# An antibody Fv against a Bacteroidota carrier domain-containing protein

The surface covered by this antibody lay mostly along one helix of the target, a carrier domain-containing protein from Bacteroidota. The helix exposed isoleucine, threonine and aromatic side chains, with aspartates clustered around its first turn. All structures and binding effects described here were computed rather than measured.

Target sequence: METETVTEKSLRRNLYRVLRKTGVTRDNICLTASFYEDLNFDNIDWTIFIHYLERIFNIRIKDEELNSFSNVNDTLLYLRGELVYSSN

Starting Fv: VH: QVQLVQSGAEVKKPGASVKVSCKASGYTFTRSAINWVRQATGQGLEWMGWMIPLIGYTGYAQKFQGRVTMTRNTSISTAYMELSSLRSEDTAVYYCARLTSRRSGRYINTLDVWGQGTTVTVSS VL: QSVLTQPPSVSAAPGQKVTISCSGSSSNIGVNKFYWYQQLPGTAPKLLIYSNNKRPSGIPDRFSGSKSGTSATLGITGLQTGDEADYYCGTQGGPFSLHVVFGGGTKLTVL

Predicted starting complex, target first:
């Protein structure tokens, strides 16, 4: 990508909205932030995050896919893949 | 100041259902989890499940899967536990308890505040 | 599956020391943190020890906790008649789980 598309900006905005709904402050959110080390998620935070992620993006995330989510960018990349699939 | 106050005692017949309430005060109800634990007379504590008020998600002990439903009404900071198809073995004191949540990820299943208990008696 | 074993009862005289054991048998218990609850007669349980050995505010230092491998120990020194209660250990039911596992409980009698 030479520039971030309107669709990609919308995904990032909504993902950051999800993160704020879990109680993460705006200043702590960046693509490289890890959920457990940088954002201090516990298992309650994680459960809340996945719930909002599925609801806002209208997707179902399989348990085996969750292991690949270590930071915000991993989640964004997953959402991009799901959006391409869903539009077909 | 943090407090969980439960509904009063219930007497039920076998086959009926019971719904126990647990009203929270002194903290932000949606920011932690509510657990339900029961105790038959002279017996130990038996964990039934957890519910996260913010999202309504639950995790039930296998023994109660299919018979228990845990819900909430966030506008009145109240959690509910409903147990169906009651049997005499369900006679117990039912407690709600708050699971402490910290951003450090340090509190795993630590129940720091408990309700006073609700006695449910199942008899013919 | 509950896998936490406690002795059913222990007793000691006022002023003495007692320990209450909590033995796990699950392969993953060694990584879990243990907590302890005190249940006085006719009352709800109260958190006594968390994170293996930490005391909540208001719990006197004569109550102590420790962990060794898959086992945990509650220690009570300077026993008082008001310590007569049931004591429960607890831990996490598995990795990434919010499930709770309780021990069977130990009745402490102060003679």
């Amino acid at each position: 990508m030479e520039t971030e598309t309107v669709t990609e900006k919308s995904l990032r905005r909504n993902l950051y909205r999800v993160l704020r709904k879990t109680g993460v402050t705006r200043d702590n959110i960046c693509l490289t932030a890890s959920f457990y080390e940088d954002l201090n998620f516990d298992n309650i935070d994680w459960t809340i995050f996945i719930h909002y992620l599925e609801r806002i993006f209208n997707i179902r995330i399989k348990d085996e896919e969750l292991n690949s989510f270590s930071n915000v960018n991993d989640t964004l990349l997953y959402l991009r893949g799901e959006l391409v699939y869903s539009s077909n | 100041q943090v407090q969980l106050v439960q509904s009063g005692a219930e007497v039920k017949k076998p086959g009926a259902s019971v719904k126990v309430s647990c009203k929270a005060s002194g903290y932000t109800f949606t920011r932690s989890a509510i657990n339900w634990v029961r105790q038959a007379t002279g017996q130990g504590l038996e964990w039934m499940g957890w519910m996260i008020p913010l999202i309504g998600y639950t995790g039930y002990a296998q023994k109660f899967q299919g018979r228990v439903t845990m819900t909430r009404n966030t506008s009145i900071s109240t959690a509910y536990m409903e147990l169906s198809s009651l049997r005499s073995e369900d006679t117990a004191v039912y407690y709600c308890a708050r699971l402490t949540s910290r951003r450090s990820g340090r509190y795993i299943n630590t129940l720091d505040v408990w309700g006073q208990g609700t006695t449910v008696t199942v008899s013919s | 599956q509950s896998v936490l074993t406690q002795p059913p009862s222990v007793s000691a005289a006022p002023g003495q020391k007692v320990t209450i054991s909590c033995s796990g048998s699950s392969s993953n218990i060694g990584v879990n943190k243990f907590y302890w609850y005190q249940q006085l007669p006719g009352t709800a349980p109260k958190l006594l020890i968390y994170s293996n050995n930490k005391r909540p505010s208001g719990i006197p230092d004569r109550f102590s906790g420790s962990k060794s491998g898959t086992s945990a120990t509650l220690g009570i020194t300077g026993l008082q008649t008001g310590d007569e209660a049931d004591y429960y250990c607890g831990t996490q039911g598995g990795p990434f789980s919010l499930h709770v596992v309780f021990g069977g409980g130990t009745k402490l009698t102060v003679l």

Residues are numbered sequentially along each chain, not by an antibody convention. At the outset, heavy-chain Ala33 and Leu99 and light-chain Leu98 gathered around target Ile44, while CDR-H2 lay over target Thr47, Ile48, His51 and Tyr52. Each round applied script-chosen mutations to the baseline, the best design up to that point.

## Round 1

Predicted affinity following heavy-chain Ala33Phe and Ile52Trp and light-chain Leu98Tyr turned out lower, so the baseline stood. The original side chains had between them covered target Asn43, Ile44, Thr47 and Ile48. The variant could not be placed reliably; my inference is that the aromatic rings, taken together, were too bulky for this surface.

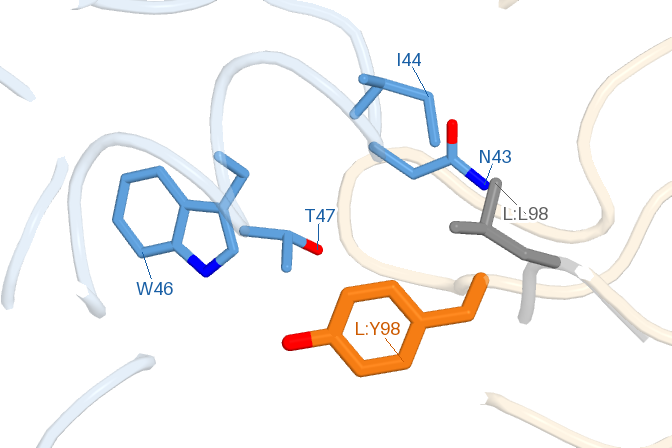
Light-chain Leu98Tyr, with the old side chain in gray, the new one in orange, and target Asn43, Ile44, Trp46 and Thr47 in blue. Dashes in these pictures mark polar contacts in a single prediction; some don't hold up in repeat predictions, and the text doesn't count them.

## Round 2

With heavy-chain Arg103Asn and light-chain Phe96Ser and Ser97Phe introduced, modelled affinity held about steady, and none was kept. Heavy-chain 103 lost its hydrogen bond to the backbone of target Thr22, but heavy-chain Arg31 picked one up there. The backbone of light-chain Ser96 also bonded to target Asn43, so gains and losses may have cancelled.

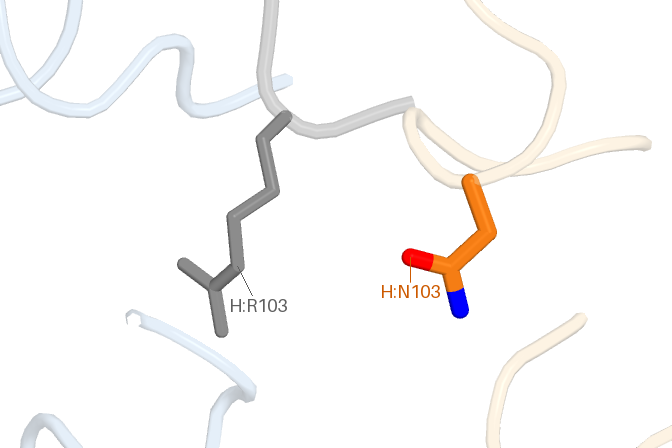
Heavy-chain Arg103Asn, with the old binder overlaid on the new pose and no target residue near enough to draw.

## Round 3

Given heavy-chain Arg103Trp and Ser104Asp and light-chain Phe96Arg, the Fv was predicted to bind better, and it became the baseline. Light-chain Phe96 had only grazed target Asn43. In a shifted pose, the arginine formed salt bridges with target Glu54 and Asp63, lay against Leu66 and bonded through its backbone to Thr47.

Neither new heavy-chain residue held a contact, which suggests, without isolating it, that the long cationic side chain helped by reaching acidic groups. Meanwhile heavy-chain Trp50 settled on target Thr47, and heavy-chain Leu54 left target Ile48.

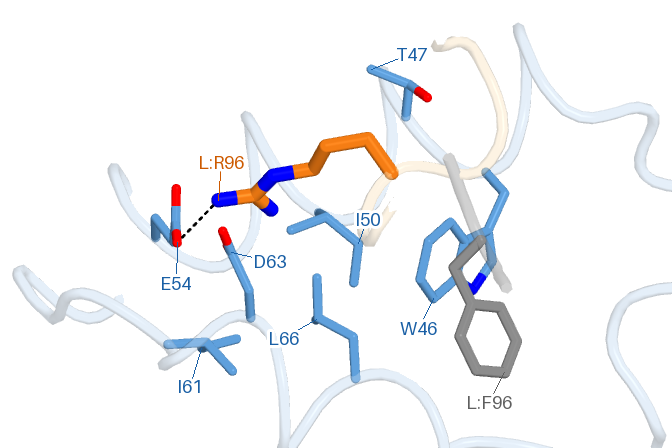
Light-chain Phe96Arg near target Thr47, Glu54, Asp63 and Leu66, with the old binder overlaid on the new pose.

## Round 4

Computed affinity after heavy-chain Ala33Met, Tyr57His and Tyr107Met came out far lower, and the set was dropped. In the baseline, these positions had rested respectively on target Ile44, on Thr47 and His51, and on Asn40 and Asp42. Methionine may have crowded target Ile44, but without a dependable pose the cause stayed open.

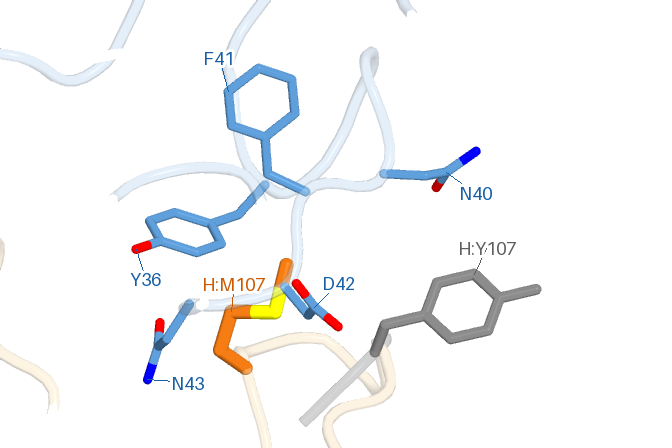
Heavy-chain Tyr107Met near target Asn40 and Asp42, with the variant overlaid on the earlier pose.

## Round 5

With heavy-chain Tyr57Arg, Thr100Asp and Trp103Arg in place, predicted affinity rose sharply, and all were carried forward. Heavy-chain 57 traded packing against target Thr47 and His51 for a salt bridge with Glu54. The restored heavy-chain Arg103 paired with target Asp45, while position 100 still made no lasting contact.

The pose moved again. Light-chain Arg96 left its acidic partners for target Tyr36, heavy-chain Arg31 bonded to the backbone of target Thr22, and heavy-chain Leu54 regained target Ile48. Both charge pairing and the new seating plausibly contributed.

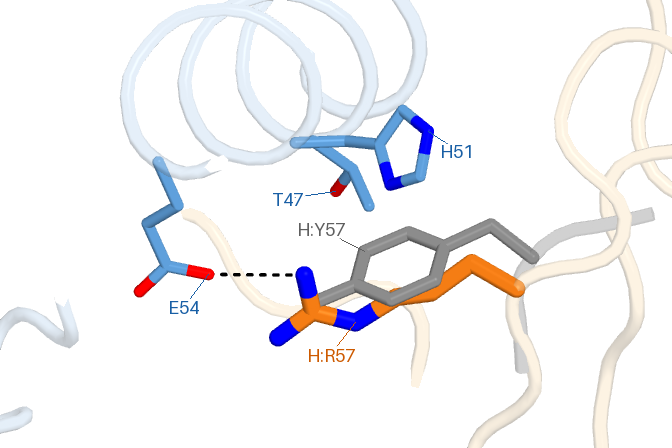
Heavy-chain Tyr57Arg with target Thr47, His51 and Glu54.

## Round 6

Given heavy-chain Ser101Gln and Arg103Lys, the Fv was expected to bind about as well as before, and the baseline stayed. Glutamine exchanged the serine's hydrogen bond to target Asp42 for packing against Ile44, and lysine did not keep the salt bridge to target Asp45. Either those polar contacts mattered little or the new packing made up for them.

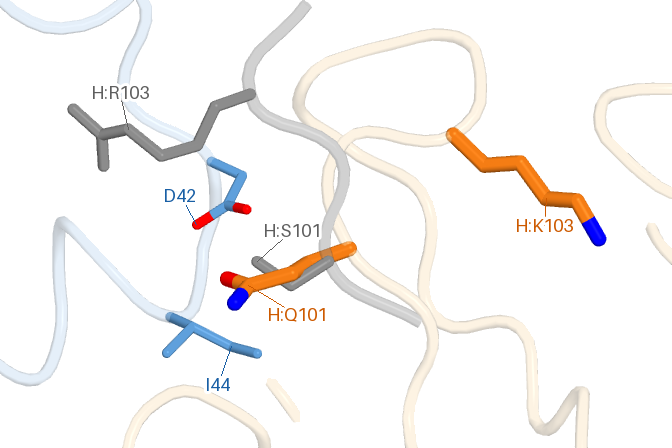
Heavy-chain Arg103Lys and Ser101Gln with target Asp42 and Ile44, the old binder overlaid on the new pose.

## Round 7

Modelled affinity following heavy-chain Arg57Tyr and Asp104Gly and light-chain Arg96Phe turned out much lower, so nothing was kept. Light-chain Arg96 had lain against target Tyr36 and Trp46 while hydrogen bonding to the backbone of Leu66 and Phe69. Phenylalanine, whose ring has no donor, kept only the Tyr36 contact. Heavy-chain Tyr57 met target His51 but could not bridge to Glu54, and heavy-chain Gly104 merely brushed target Asn40. Losing the arginines seemed the likeliest cause.

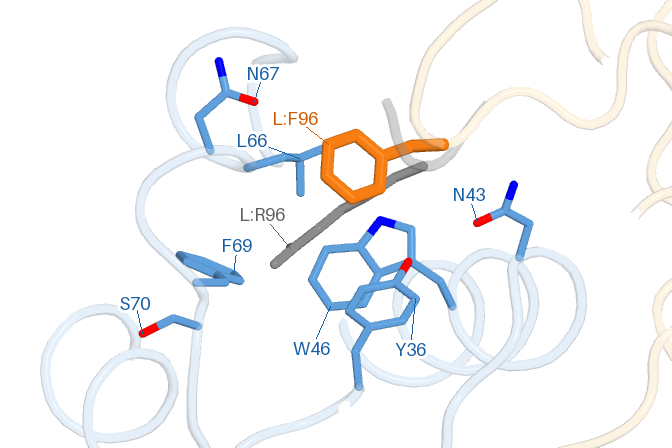
Light-chain Arg96Phe with target Tyr36, Trp46, Leu66 and Phe69.

## Round 8

With heavy-chain Tyr107Asn and Asn109Asp introduced, computed affinity rose, giving a new baseline. Their own contacts did not explain it: neither residue at 107 held the target, and position 109, formerly just touching target Asn43, now put a negative charge near target Asp42.

The benefit may have been indirect, through the shape of CDR-H3. Heavy-chain Arg102 gained hydrogen bonds to target Asn40 and the backbone of Phe41, and heavy-chain Ile52 reached target Ile44, although heavy-chain Arg57 lost its salt bridge to target Glu54.

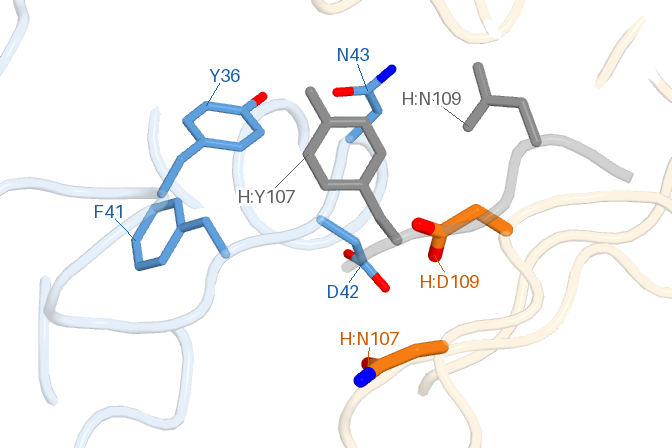
Heavy-chain Asn109Asp and Tyr107Asn with target Tyr36, Phe41, Asp42 and Asn43.

## Round 9

Given heavy-chain Leu54Glu and Arg102Glu, the Fv was predicted to bind worse and was set aside. Glutamate at 54 only skimmed target Ile48, where leucine had packed. At 102 it kept the contacts with target Asp42 but lost those with Asn40 and Phe41. Carboxylates probably suited neither the nonpolar patch nor the acidic loop. Renewed bonds from heavy-chain Arg57 to target Glu54 and from heavy-chain Ser101 to target Asp42 did not compensate.

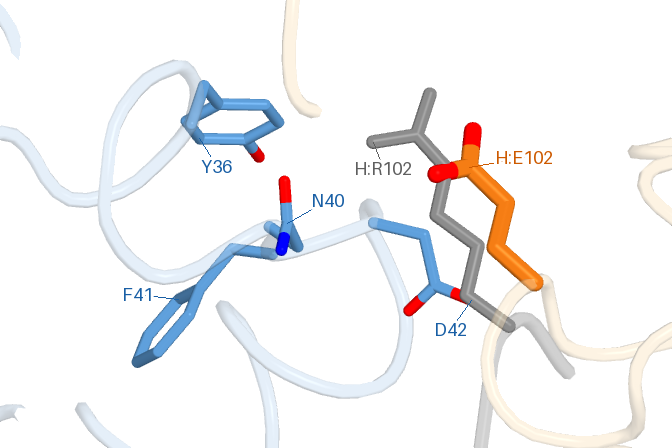
Heavy-chain Arg102Glu with target Tyr36, Asn40, Phe41 and Asp42.

## Round 10

Predicted affinity after heavy-chain Arg31Ile, Ile55Thr and Ser101Arg was far lower, leaving the baseline intact. Isoleucine at 31 lost the arginine's bonds to target Thr22 and Asp45. Threonine at 55 still met target Ile48, His51 and Tyr52, though it offers less nonpolar surface.

Arginine at 101 turned a marginal contact into salt bridges with target Asp42 and Asp45, yet heavy-chain Ile52 came off target Ile44 and heavy-chain Arg102 lost its bond to target Asn40. The added charge pairs apparently could not repay these losses.

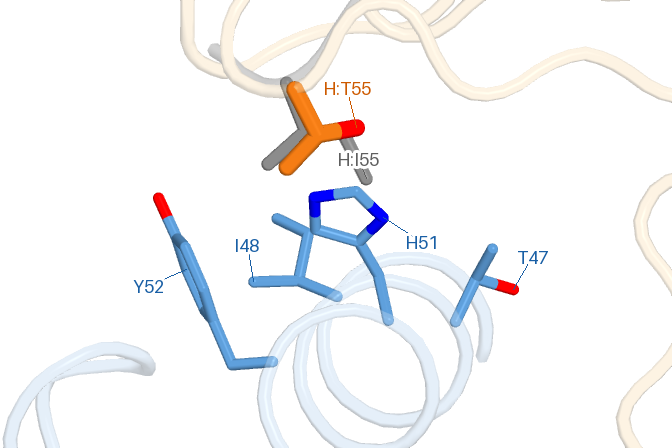
Heavy-chain Ile55Thr with target Thr47, Ile48, His51 and Tyr52.

## Round 11

With heavy-chain Arg103His and light-chain Arg96Ser and Leu98Asn introduced, modelled affinity fell steeply, and the variant was discarded. Histidine lost the salt bridge to target Asp45, as did heavy-chain Arg31. Serine was presumably too short to reach target Tyr36, Trp46 and Phe69. Asparagine hydrogen bonded to target Thr47 but gave up the leucine's hold on Ile44. Any of these losses could have contributed.

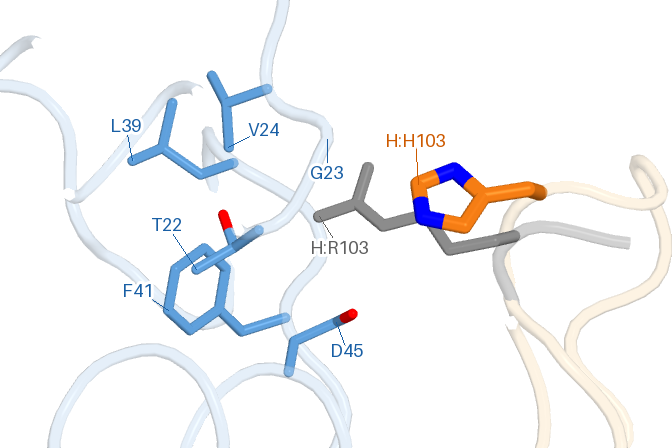
Heavy-chain Arg103His with target Thr22, Gly23, Phe41 and Asp45.

## Round 12

Given heavy-chain Ile55Asn and Asp100His and light-chain Arg96Leu, the Fv was expected to bind far worse, and the baseline remained. No trustworthy pose emerged, so only the old contacts offered clues. Asparagine put a polar amide where isoleucine had covered target Ile48, His51 and Tyr52, and a leucine side chain could not reproduce the arginine's bond to the backbone of target Phe69.

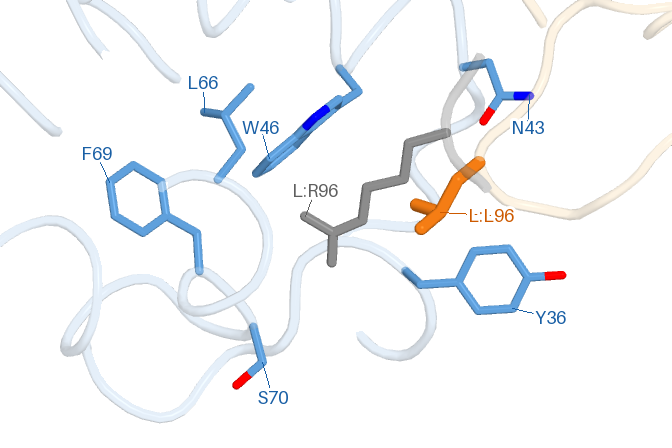
Light-chain Arg96Leu with target Tyr36, Trp46 and Phe69.

## Round 13

Computed affinity following heavy-chain Ser32Asp, Asp100Ser and Ser101Asp turned out much lower, and none was retained. The original residues had only brushed target Ile44, the latter pair also Asp42. Positions 32 and 100 now lost touch, heavy-chain Asp101 sat close to target Asp42, and heavy-chain Ile52 slipped off target Ile44. Repulsion was plausible, but heavy-chain Asp109 had been tolerated near the same carboxylate, so loop geometry may also have mattered.

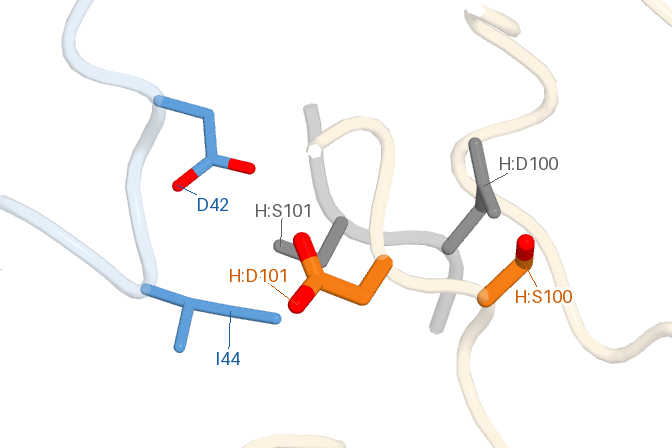
Heavy-chain Ser101Asp and Asp100Ser with target Asp42 and Ile44.

## Round 14

With heavy-chain Arg31Ser, Ala33Asp and Leu99Ile in place, predicted affinity dropped sharply, so the baseline held. Position 31 let go of target Thr22 and Asp45, and positions 33 and 99 of target Ile44. The pose shifted, and heavy-chain Arg102 lost its bonds to target Asn40 and Phe41. I suspect that a charge and a differently branched side chain spoiled the fit around target Ile44, though the missing arginine could have mattered as much.

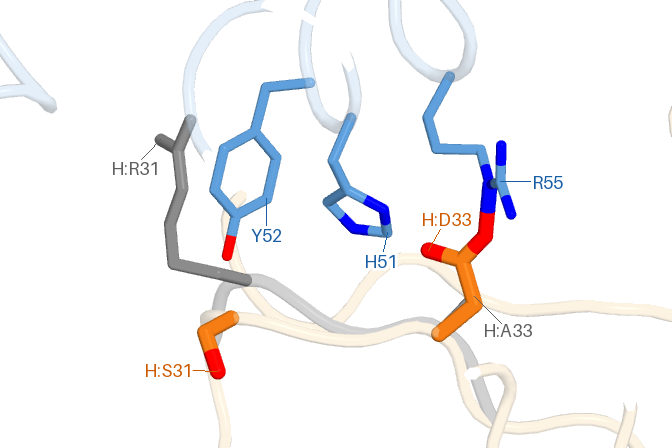
Heavy-chain Arg31Ser and Ala33Asp with target His51, Tyr52 and Arg55, the old binder overlaid on the new pose.

## Round 15

Given heavy-chain Arg57Tyr and light-chain Arg96Phe, the Fv was predicted to bind far worse, and both arginines stayed. Tyrosine rested on target Thr47 instead of hydrogen bonding to His51. Phenylalanine kept target Trp46 but lost Tyr36 and the backbone bond to Phe69, and heavy-chain Arg31 lost its bonds too. This echoed round 7 without altering heavy-chain 104, implicating the pair of arginines but not separating them.

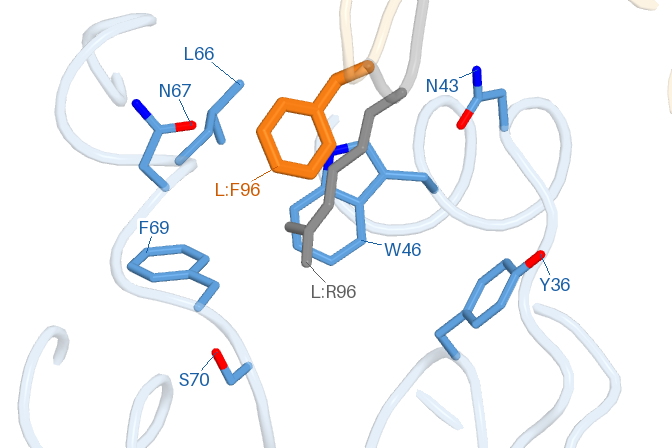
Light-chain Arg96Phe with target Tyr36, Trp46, Leu66 and Phe69.

## Round 16

Modelled affinity after heavy-chain Ile52Arg, Arg57Lys and Arg103Lys came out far lower, and the set was rejected. The complex could not be modelled with confidence. Lysine at 103 had been tolerated in round 6, so suspicion fell on the others: a long, charged residue replaced the isoleucine lying on target Ile44, Thr47 and Ile48, and lysine at 57 may not have matched arginine against target His51.

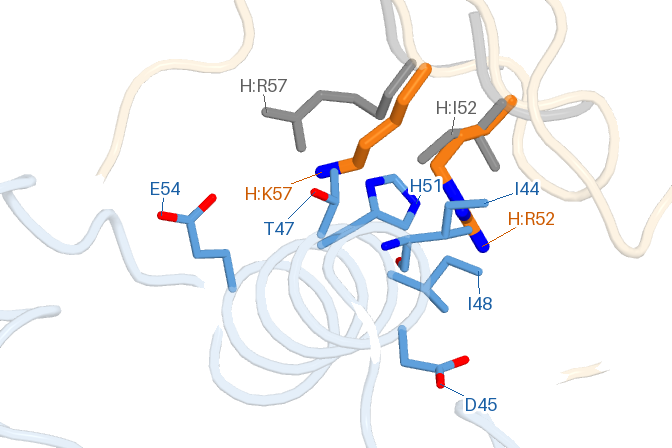
Heavy-chain Ile52Arg and Arg57Lys near target Ile44, Thr47, Ile48 and His51, with the variant overlaid on the earlier pose.

## Round 17

With heavy-chain Ala33Leu and Ile55Asn and light-chain Gln92Met introduced, computed affinity fell a long way, and none was adopted. Again there was no reliable pose. The glutamine had scarcely reached target Asn43, so extra bulk against target Ile44 and added polarity against Ile48 and Tyr52 seemed the likelier causes.

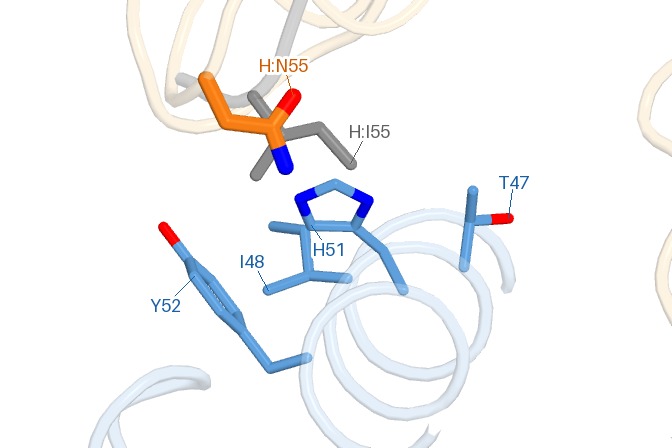
Heavy-chain Ile55Asn with target Thr47, Ile48, His51 and Tyr52.

## The resulting design

The best design was the baseline established in round 8, predicted to bind far better than the starting Fv through a confidently modelled interface. It carried heavy-chain Tyr57Arg, Thr100Asp, Ser104Asp, Tyr107Asn and Asn109Asp, with light-chain Phe96Arg.

Final Fv: VH: QVQLVQSGAEVKKPGASVKVSCKASGYTFTRSAINWVRQATGQGLEWMGWMIPLIGRTGYAQKFQGRVTMTRNTSISTAYMELSSLRSEDTAVYYCARLDSRRDGRNIDTLDVWGQGTTVTVSS VL: QSVLTQPPSVSAAPGQKVTISCSGSSSNIGVNKFYWYQQLPGTAPKLLIYSNNKRPSGIPDRFSGSKSGTSATLGITGLQTGDEADYYCGTQGGPRSLHVVFGGGTKLTVL

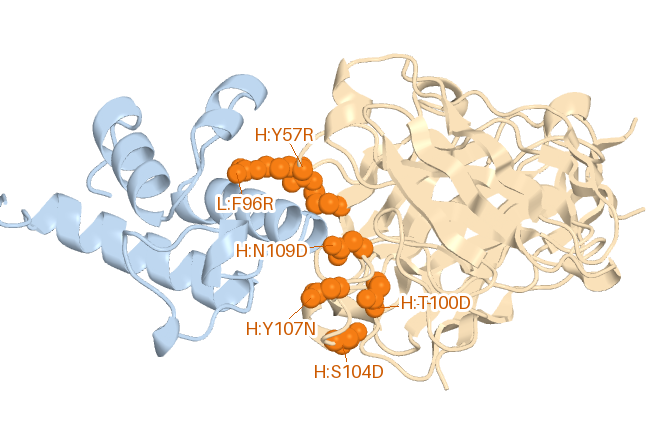
The final complex, with the target in pale blue, the binder in pale orange, and side chains that differ from the start as orange spheres.

## What this target wants from a binder

Because mutations always came in groups, preferences at single positions remain inferences. The predictions favored a close nonpolar fit over target Ile44, Thr47 and Ile48: a small alanine at heavy-chain 33, aliphatic residues at heavy-chain 52, 54, 55 and 99 and light-chain 98, and heavy-chain Trp50 alongside.

Around that core they favored arginine, which can both pack and donate hydrogen bonds. Light-chain Arg96 engaged target Tyr36, Trp46 and Phe69. Heavy-chain Arg57 met target His51, heavy-chain Arg31 held target Thr22 and Asp45, and heavy-chain Arg102 gripped the target loop from Asn40 to Asp42. Heavy-chain 103 appeared more forgiving, and extra salt bridges alone did not ensure higher predicted affinity.

Aspartate was accommodated at heavy-chain 100, 104 and 109, which made little direct contact. The predictions went against designs with acids at heavy-chain 33, 54, 101 or 102, with more bulk at heavy-chain 33, with polar replacements in the nonpolar core, or with the arginines at heavy-chain 57 and light-chain 96 removed.